The site on this DinB family protein from Weeksellaceae posed a mixed chemical problem. Its helices and loops set greasy, aromatic side chains among lysine, arginine and glutamate, so a binder had to cover nonpolar surface without stranding charges. The binder was a nanobody, numbered here sequentially rather than by an antibody scheme.

Target: MNYQILRTIIDTELKRFEIISEDEWVYKASPEKWSRKEILGHLCDSAFTNIRRFVVTQYKENENIVYDQDEWVKAQNYQNIPAAEVINLWKDCSHCRKYAR

Starting nanobody: QVQLQESGGGVVGPGGSLRLACAFSGRTISDFLMAWFRQTPGEERDFVAAISRRGDKTSYGDFVEGRFTITRDNAKNTVNLQMNFLKPEDTADYYCAAMDLRLPHFDFDYWGQGTQVTVSS

Modelled complex:
């Protein structure tokens, strides 16, 4: 993906993230479902895993890197982190050129 | 059953003003983050403006440069876009969009059919 196109996409997403309130970020339809904040946090977890895949595949062949999405979201505890901090994390993960492939 | 209907588009000269309206029906607009997008033929939709459910926070696309103002009236189930100092490059179809804040995602769930704004010299 072209870096300028990626930056434009991220900047556009940030425009609507900025005006979602903390109550709206943390809302859960049920205890078993992710909030909007946990979904954004999961996108960060996926980006971290993809960075690891990108790096490891350059020096190992046939490596299958997997992780437990539910356990990671739980362990990261995104629900108790201010939405602004999760948004900043997402922004930084999304700008990382290594996983954009 | 949510429906969005835009109005207020038209033809105006450069530097002119238009006020777009979006009528929201089927549910209460206060459950939604509301936005305006625009599109020219053959291009992706561009973000124009968004407004929080209570109207206390707004955001704008960079090209707006302070020329547009988004407002909402939850009692009347409407959203407006005041467009000032219009330029030829503002010529586009303008769409109202709604994000359901009770659903845990970031997509706009409902879209209007659009209203044409033409800025001609």
């Amino acid at each position: 993906m072209n870096y300028q196109i990626l930056r434009t996409i991220i900047d556009t997403e940030l425009k609507r993230f900025e005006i979602i309130s903390e109550d709206e970020w943390v809302y859960k339809a049920s205890p078993e479902k992710w909030s909007r904040k946990e979904i954004l946090g999961h996108l960060c977890d996926s980006a971290f895993t993809n960075i690891r895949r990108f790096v490891v595949t350059q020096y190992k062949e046939n490596e299958n890197i997997v992780y437990d999405q539910d356990e990671w979201v739980k362990a990261q505890n995104y629900q108790n982190i201010p939405a602004a901090e999760v948004i900043n994390l997402w922004k930084d993960c999304s700008h990382c050129r290594k996983y954009a492939r | 059953q949510v429906q969005l209907q835009e109005s207020g588009g038209g033809v105006v000269g450069p530097g002119g003003s238009l006020r777009l309206a979006c009528a929201f029906s089927g549910r209460t607009i206060s459950d939604f983050l509301m936005a305006w997008f625009r599109q020219t033929p053959g291009e992706e939709r561009d973000f124009v403006a968004a407004i929080s459910r209570r109207g206390d926070k707004t955001s704008y696309g960079d090209f707006v440069e302070g020329r547009f103002t988004i407002t909402r009236d939850n009692a009347k189930n409407t959203v407006n876009l005041q467009m000032n100092f219009l330029k030829p490059e503002d010529t586009a179809d303008y769409y109202c969009a709604a994000m359901d804040l009770r659903l845990p995602h970031f997509d706009f769930d409902y879209w209007g059919q659009g209203t044409q704004v033409t800025v001609s010299s």

All structures and binding changes came from computational prediction, not from the lab. Each step made swaps in the parent, the best nanobody up to that point.

## Step 1: Ser52

Ser52 in CDR2, which grazed the target's Ile19, was changed to Val. The predicted outcome was a steep decline in binding. No reliable pose emerged, so contacts could not explain it, though the position may not tolerate a branched, nonpolar side chain.

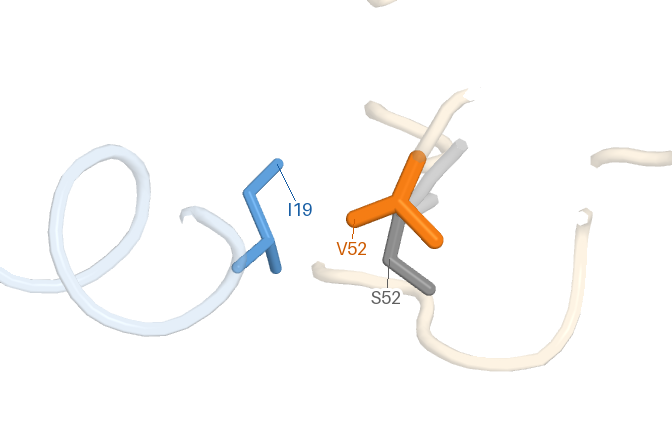
Ser52 to Val beside target Ile19, with the old side chain gray, the new one orange and target residues blue. Only one of the repeated predictions is pictured each time, with dashes for its possible hydrogen bonds; a bond that most other predictions lack is treated as absent in the text.

## Step 2: Ser52, Phe106 and Phe108

Ser52 to Val was combined with Phe106 to Tyr and Phe108 to Gln in CDR3. Phe106 had nestled among target Phe17, Trp25, Arg36, Ile39 and Leu40, and Phe108 against Arg16. With these swaps, the modelled interaction was badly undermined. The pose was again uncertain, and since Val52 alone had done as much, the CDR3 swaps could not be judged.

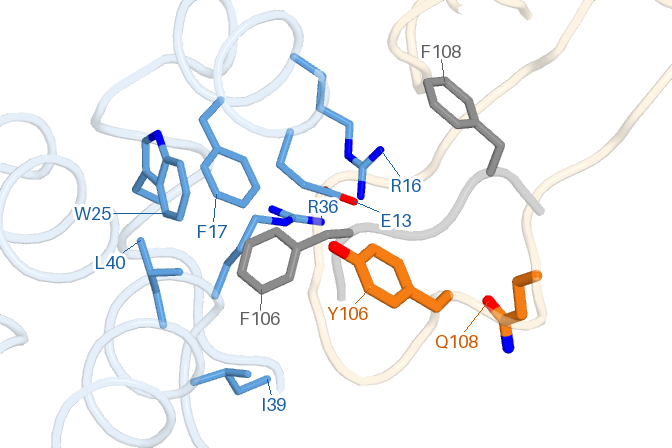
Phe106 to Tyr and Phe108 to Gln, overlaid on the parent's pose, near target Arg16, Phe17 and Trp25.

## Step 3: Leu33

Leu33 in CDR1 rested on the target's Ile19. When Leu33 to Arg went in, predicted affinity fell sharply. There was no dependable pose to inspect, but a positive charge plausibly suited neither greasy Ile19 nor the target's nearby Arg16.

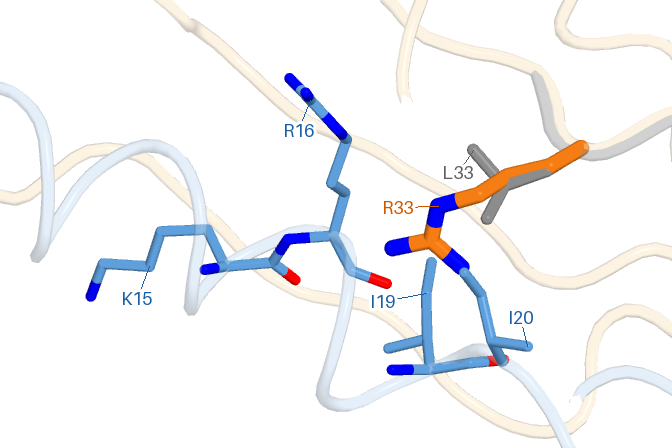
Leu33 to Arg, overlaid on the parent's pose, near target Arg16, Ile19 and Ile20.

## Step 4: Arg102 and Pro104

In CDR3, Arg102 brushed target Tyr27, and Pro104 skimmed Trp34, Ser35, Arg36 and Ile39. Given Arg102 to Leu and Pro104 to Arg, the nanobody was expected to bind worse. Both new residues made only glancing contact, with Arg104 approaching the target's Lys33. Charge repulsion or the loss of proline's stiffness may have contributed.

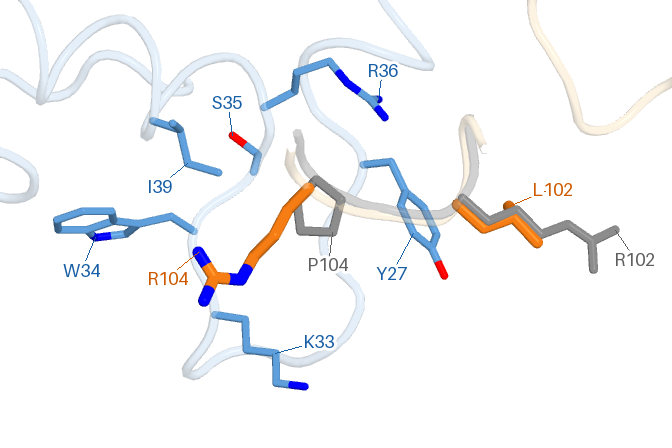
Arg102 to Leu and Pro104 to Arg near target Tyr27, Lys33 and Arg36.

## Step 5: Leu33 and Leu101

Leu33 lay against target Ile19, and Leu101 in CDR3 against Glu24. Leu33 to Met with Leu101 to Thr left predicted binding about where it was. Met33 also reached Ile20, Thr101 added a backbone hydrogen bond to Arg36, and the binder's Arg53 paired with Asp23, but its Met99 left Arg16. Gains and losses perhaps cancelled, and neither swap was kept.

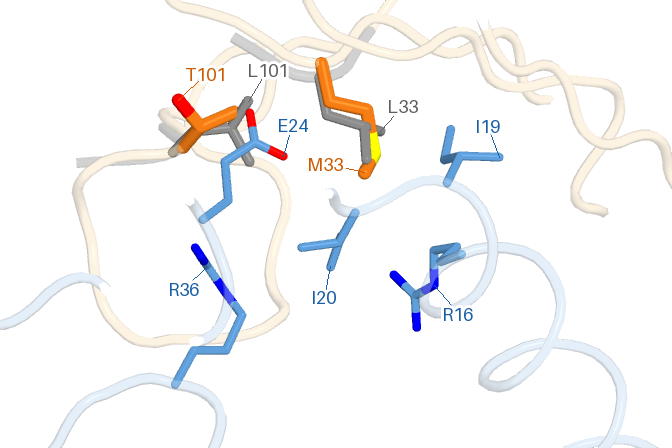
Leu33 to Met and Leu101 to Thr near target Ile19, Ile20, Glu24 and Arg36.

## Step 6: Pro104 and Phe106

Pro104 to Tyr altered a light contact, while Phe106 to Gly altered the residue seated in the target's pocket around Phe17 and Trp25. The computed result was a decline in binding. Tyr104 leaned on target Lys33 and Ile39, but Gly106 merely brushed Arg36 and lost the backbone hydrogen bond to Arg16. Emptying the pocket probably outweighed the new packing.

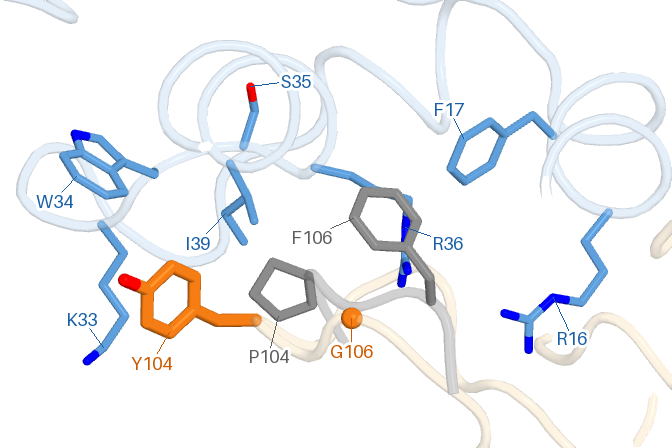
Pro104 to Tyr and Phe106 to Gly near target Phe17, Lys33, Arg36 and Ile39.

## Step 7: Ser59 and Arg102

Ser59 in CDR2 touched target Lys15 and hydrogen-bonded to its backbone, while Arg102 grazed Tyr27. Owing to Ser59 to Asp and Arg102 to Asn, the predicted interaction was greatly weakened. Asp59 bonded to the backbone of Arg16 instead, and the binder's Tyr60 lost its own bond to Lys15. Aspartate cannot donate a hydrogen bond as serine does, which may have shifted this edge, although Asn102 could share the blame.

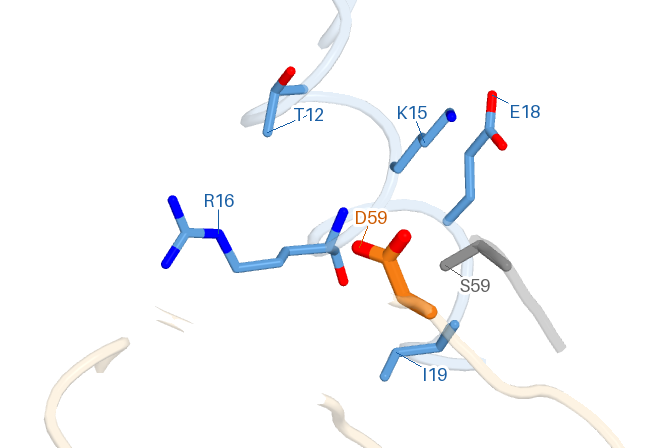
Ser59 to Asp near target Lys15, Arg16 and Glu18.

## Step 8: Met99

Met99 in CDR3 packed against only the target's Arg16. When Met99 to Trp was introduced, predicted affinity rose. Trp99 kept Arg16 and added Phe17, Ile20 and Arg36. Its broad indole likely filled space that methionine had left open, covering nonpolar residues and the arginines' long stems. This design became the parent.

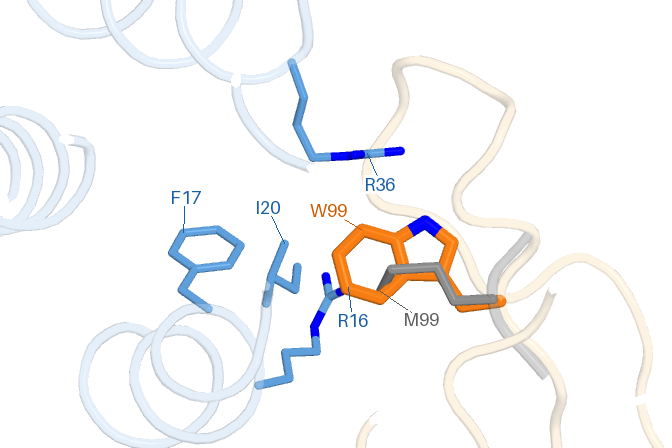
Met99 to Trp among target Arg16, Phe17, Ile20 and Arg36.

## Step 9: Leu101

Leu101 now lay on target Glu24, with its backbone bonded to Arg36. With Leu101 to Arg, the nanobody was predicted to bind less well. Both contacts survived and others appeared elsewhere, so the contacts did not account for the drop. Arg101 formed no salt bridge with Glu24 and may have been uncomfortable near the target's Arg36.

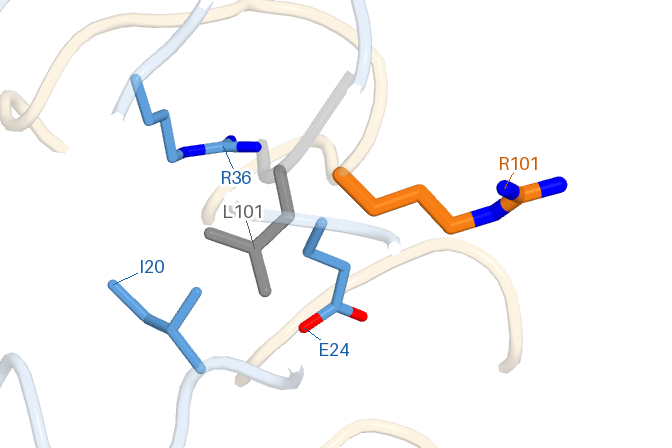
Leu101 to Arg near target Ile20, Glu24 and Arg36.

## Step 10: Arg53

Arg53 in CDR2 formed a salt bridge with the target's Glu24. Arg53 to Val, placed in the parent, left modelled binding essentially unchanged. Val53 still touched Glu24 without the charge pairing, suggesting that the bridge was worth little, as is common where water competes. The parent kept arginine.

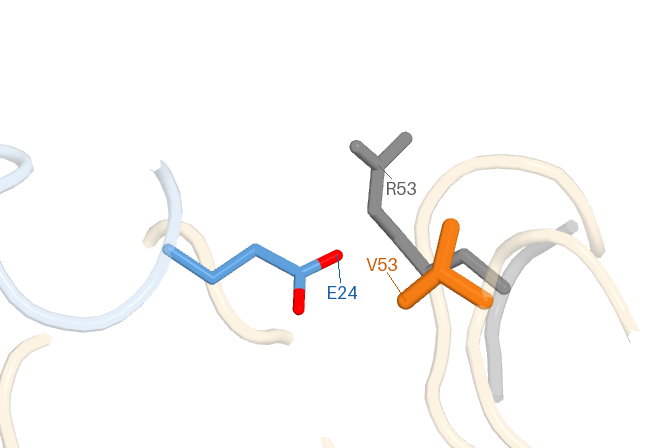
Arg53 to Val beside target Glu24.

## Step 11: Lys57

Lys57 in CDR2, which lay across target Ile19, was changed to Tyr. The predicted outcome was weaker binding. Tyr57 touched the same residue, leaving no clear explanation. Lysine's flexibility, or its charge near the target's Glu18, may have mattered.

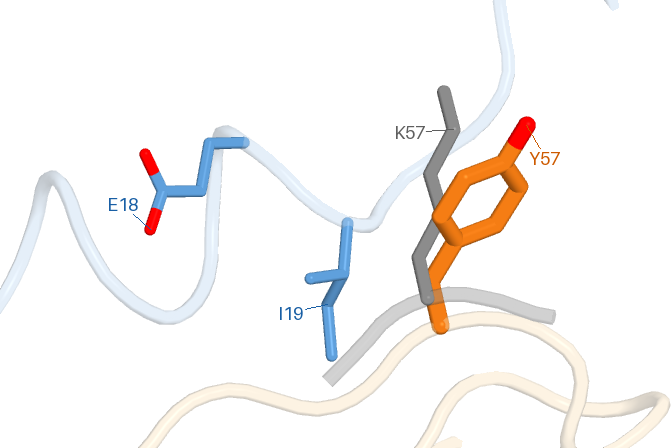
Lys57 to Tyr near target Glu18 and Ile19.

## Step 12: Ser59 and Arg102

Ser59 to Asn replaced a hydrogen-bond partner of target Lys15, and Arg102 to Thr replaced a faint contact with Tyr27. Together they reinforced the computed interaction. Asn59 preserved the bond and also reached Ile19, while Thr102 remained peripheral. Unlike aspartate, asparagine can donate to a backbone carbonyl, which may have helped, but neither swap was tested alone. Both were carried forward.

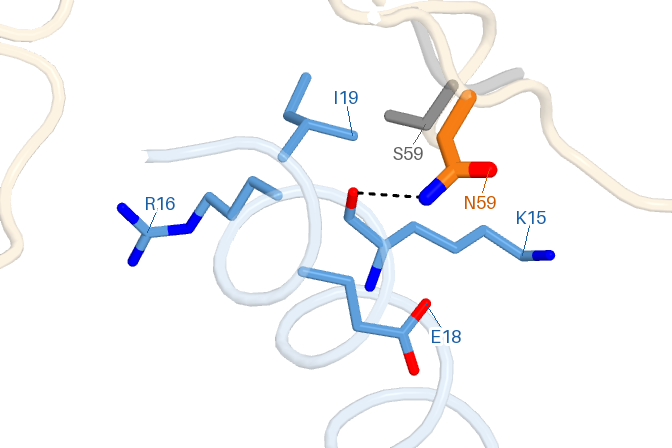
Ser59 to Asn near target Lys15 and Ile19.

## Step 13: Leu103, Phe106 and Phe108

In CDR3, Leu103 bonded through its backbone to target Arg36, Phe106 filled the pocket, and Phe108 lay on Arg16. When Leu103 to Ala, Phe106 to Ile and Phe108 to Tyr went in, predicted affinity climbed. All three kept their partners. Elsewhere, the binder's Leu33 met Arg16, Phe37 met Thr12 and Asp100 bonded through its backbone to Arg36, though Asn59 left Ile19. The loop may have seated more closely, with no single swap creditable. All three entered the parent.

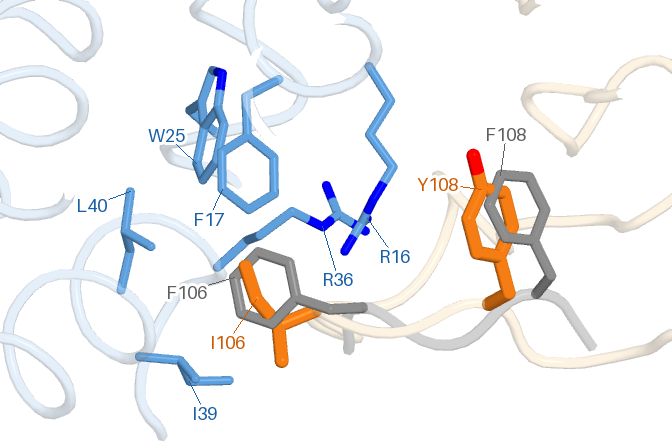
Phe106 to Ile and Phe108 to Tyr near target Arg16, Phe17, Trp25 and Leu40.

## Step 14: Pro104

Pro104 by now packed against target Tyr27 and Ser35. Given Pro104 to Phe, the nanobody was expected to bind far worse. Phe104 turned to Ala29 and Lys33, and the binder's Ile106 lost Trp25. Proline's compact, rigid ring had probably shaped the loop so that Ile106 sat fully in its pocket.

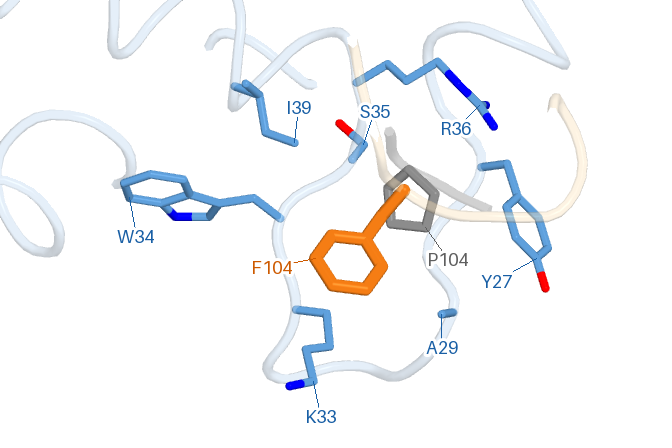
Pro104 to Phe near target Tyr27, Ala29, Lys33 and Ser35.

## Step 15: Ala50, Trp99 and Pro104

Ala50 in CDR2 grazed target Ile19, Trp99 spanned the patch around Phe17, and Pro104 rested on Tyr27 and Ser35. Ala50 to Val, Trp99 to Phe and Pro104 to Asp shifted predicted binding unfavorably. Val50 packed against Ile19 and Asp104 made a salt bridge with Lys33. However, Phe99 lost Arg16 and Phe17, and the binder's Ile106 lost Phe17, Trp25 and Leu40. The peripheral gains apparently could not repay a loosened core.

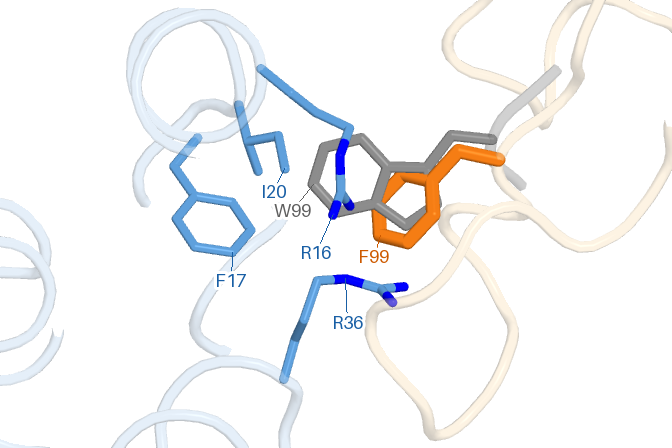
Trp99 to Phe among target Arg16, Phe17, Ile20 and Arg36.

## Step 16: His105

His105 in CDR3, whose backbone bonded to target Arg36, was changed to Phe. The modelled result was a decline in binding. The bond persisted and the contacts offered no explanation. Histidine's polar ring may have better suited the solvent or the loop's shape.

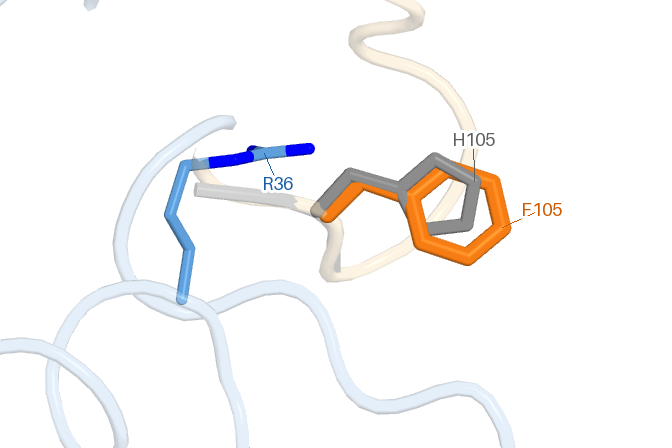
His105 to Phe beside target Arg36.

## Step 17: Trp99 and Tyr108

Trp99 and Tyr108 both pressed on target Arg16, with Trp99 also covering Phe17, Ile20 and Arg36. Through Trp99 to Ile and Tyr108 to Ala, the predicted interaction was severely undermined. Ile99 only skimmed Arg16, Ala108 made no lasting contact, and the binder's Ile106 lost Trp25. Removing both rings likely hollowed out the interface.

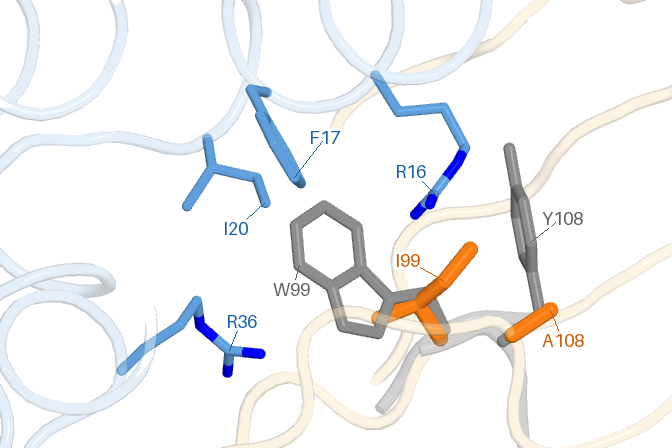
Trp99 to Ile and Tyr108 to Ala near target Arg16, Phe17, Ile20 and Arg36.

## What the target wanted

The best design came from step 13 and carried Asn59, Trp99, Thr102, Ala103, Ile106 and Tyr108. It had a confidently modelled interface and was predicted to bind far better than the starting nanobody.

Final nanobody: QVQLQESGGGVVGPGGSLRLACAFSGRTISDFLMAWFRQTPGEERDFVAAISRRGDKTNYGDFVEGRFTITRDNAKNTVNLQMNFLKPEDTADYYCAAWDLTAPHIDYDYWGQGTQVTVSS

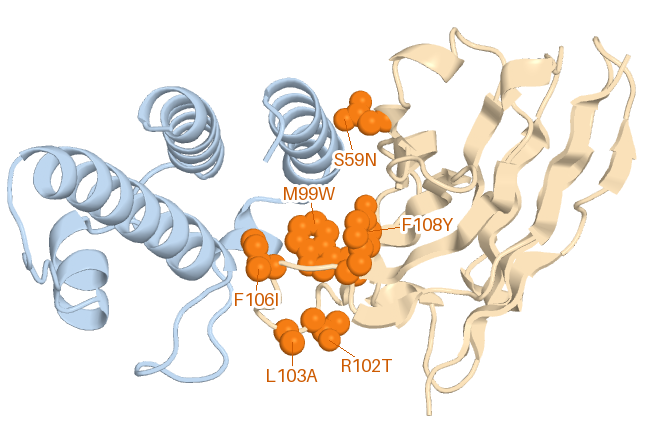
The final complex, with the target pale blue, the binder pale orange and side chains that differ from the start as orange spheres.

The predictions favored an interface carried by CDR3. They preferred tryptophan at binder position 99 over target Arg16, Phe17, Ile20 and Arg36, a substantial hydrophobe (Ile or Phe) at 106 in the pocket by Trp25, and an aromatic at 108 against Arg16. Pro104 and His105 were best retained, in a loop whose backbone bonded to Arg36. Outside CDR3, they favored a nonpolar residue at 33, serine at 52, lysine at 57 and a neutral hydrogen-bond donor at 59 for the target's Lys15 backbone.

They disfavored arginine at binder positions 33 and 101, valine at 52, and designs that shrank the side chain at 99 or emptied the pocket at 106. Salt bridges to the target's Glu24 or Lys33 appeared to count for less than keeping the nonpolar core filled.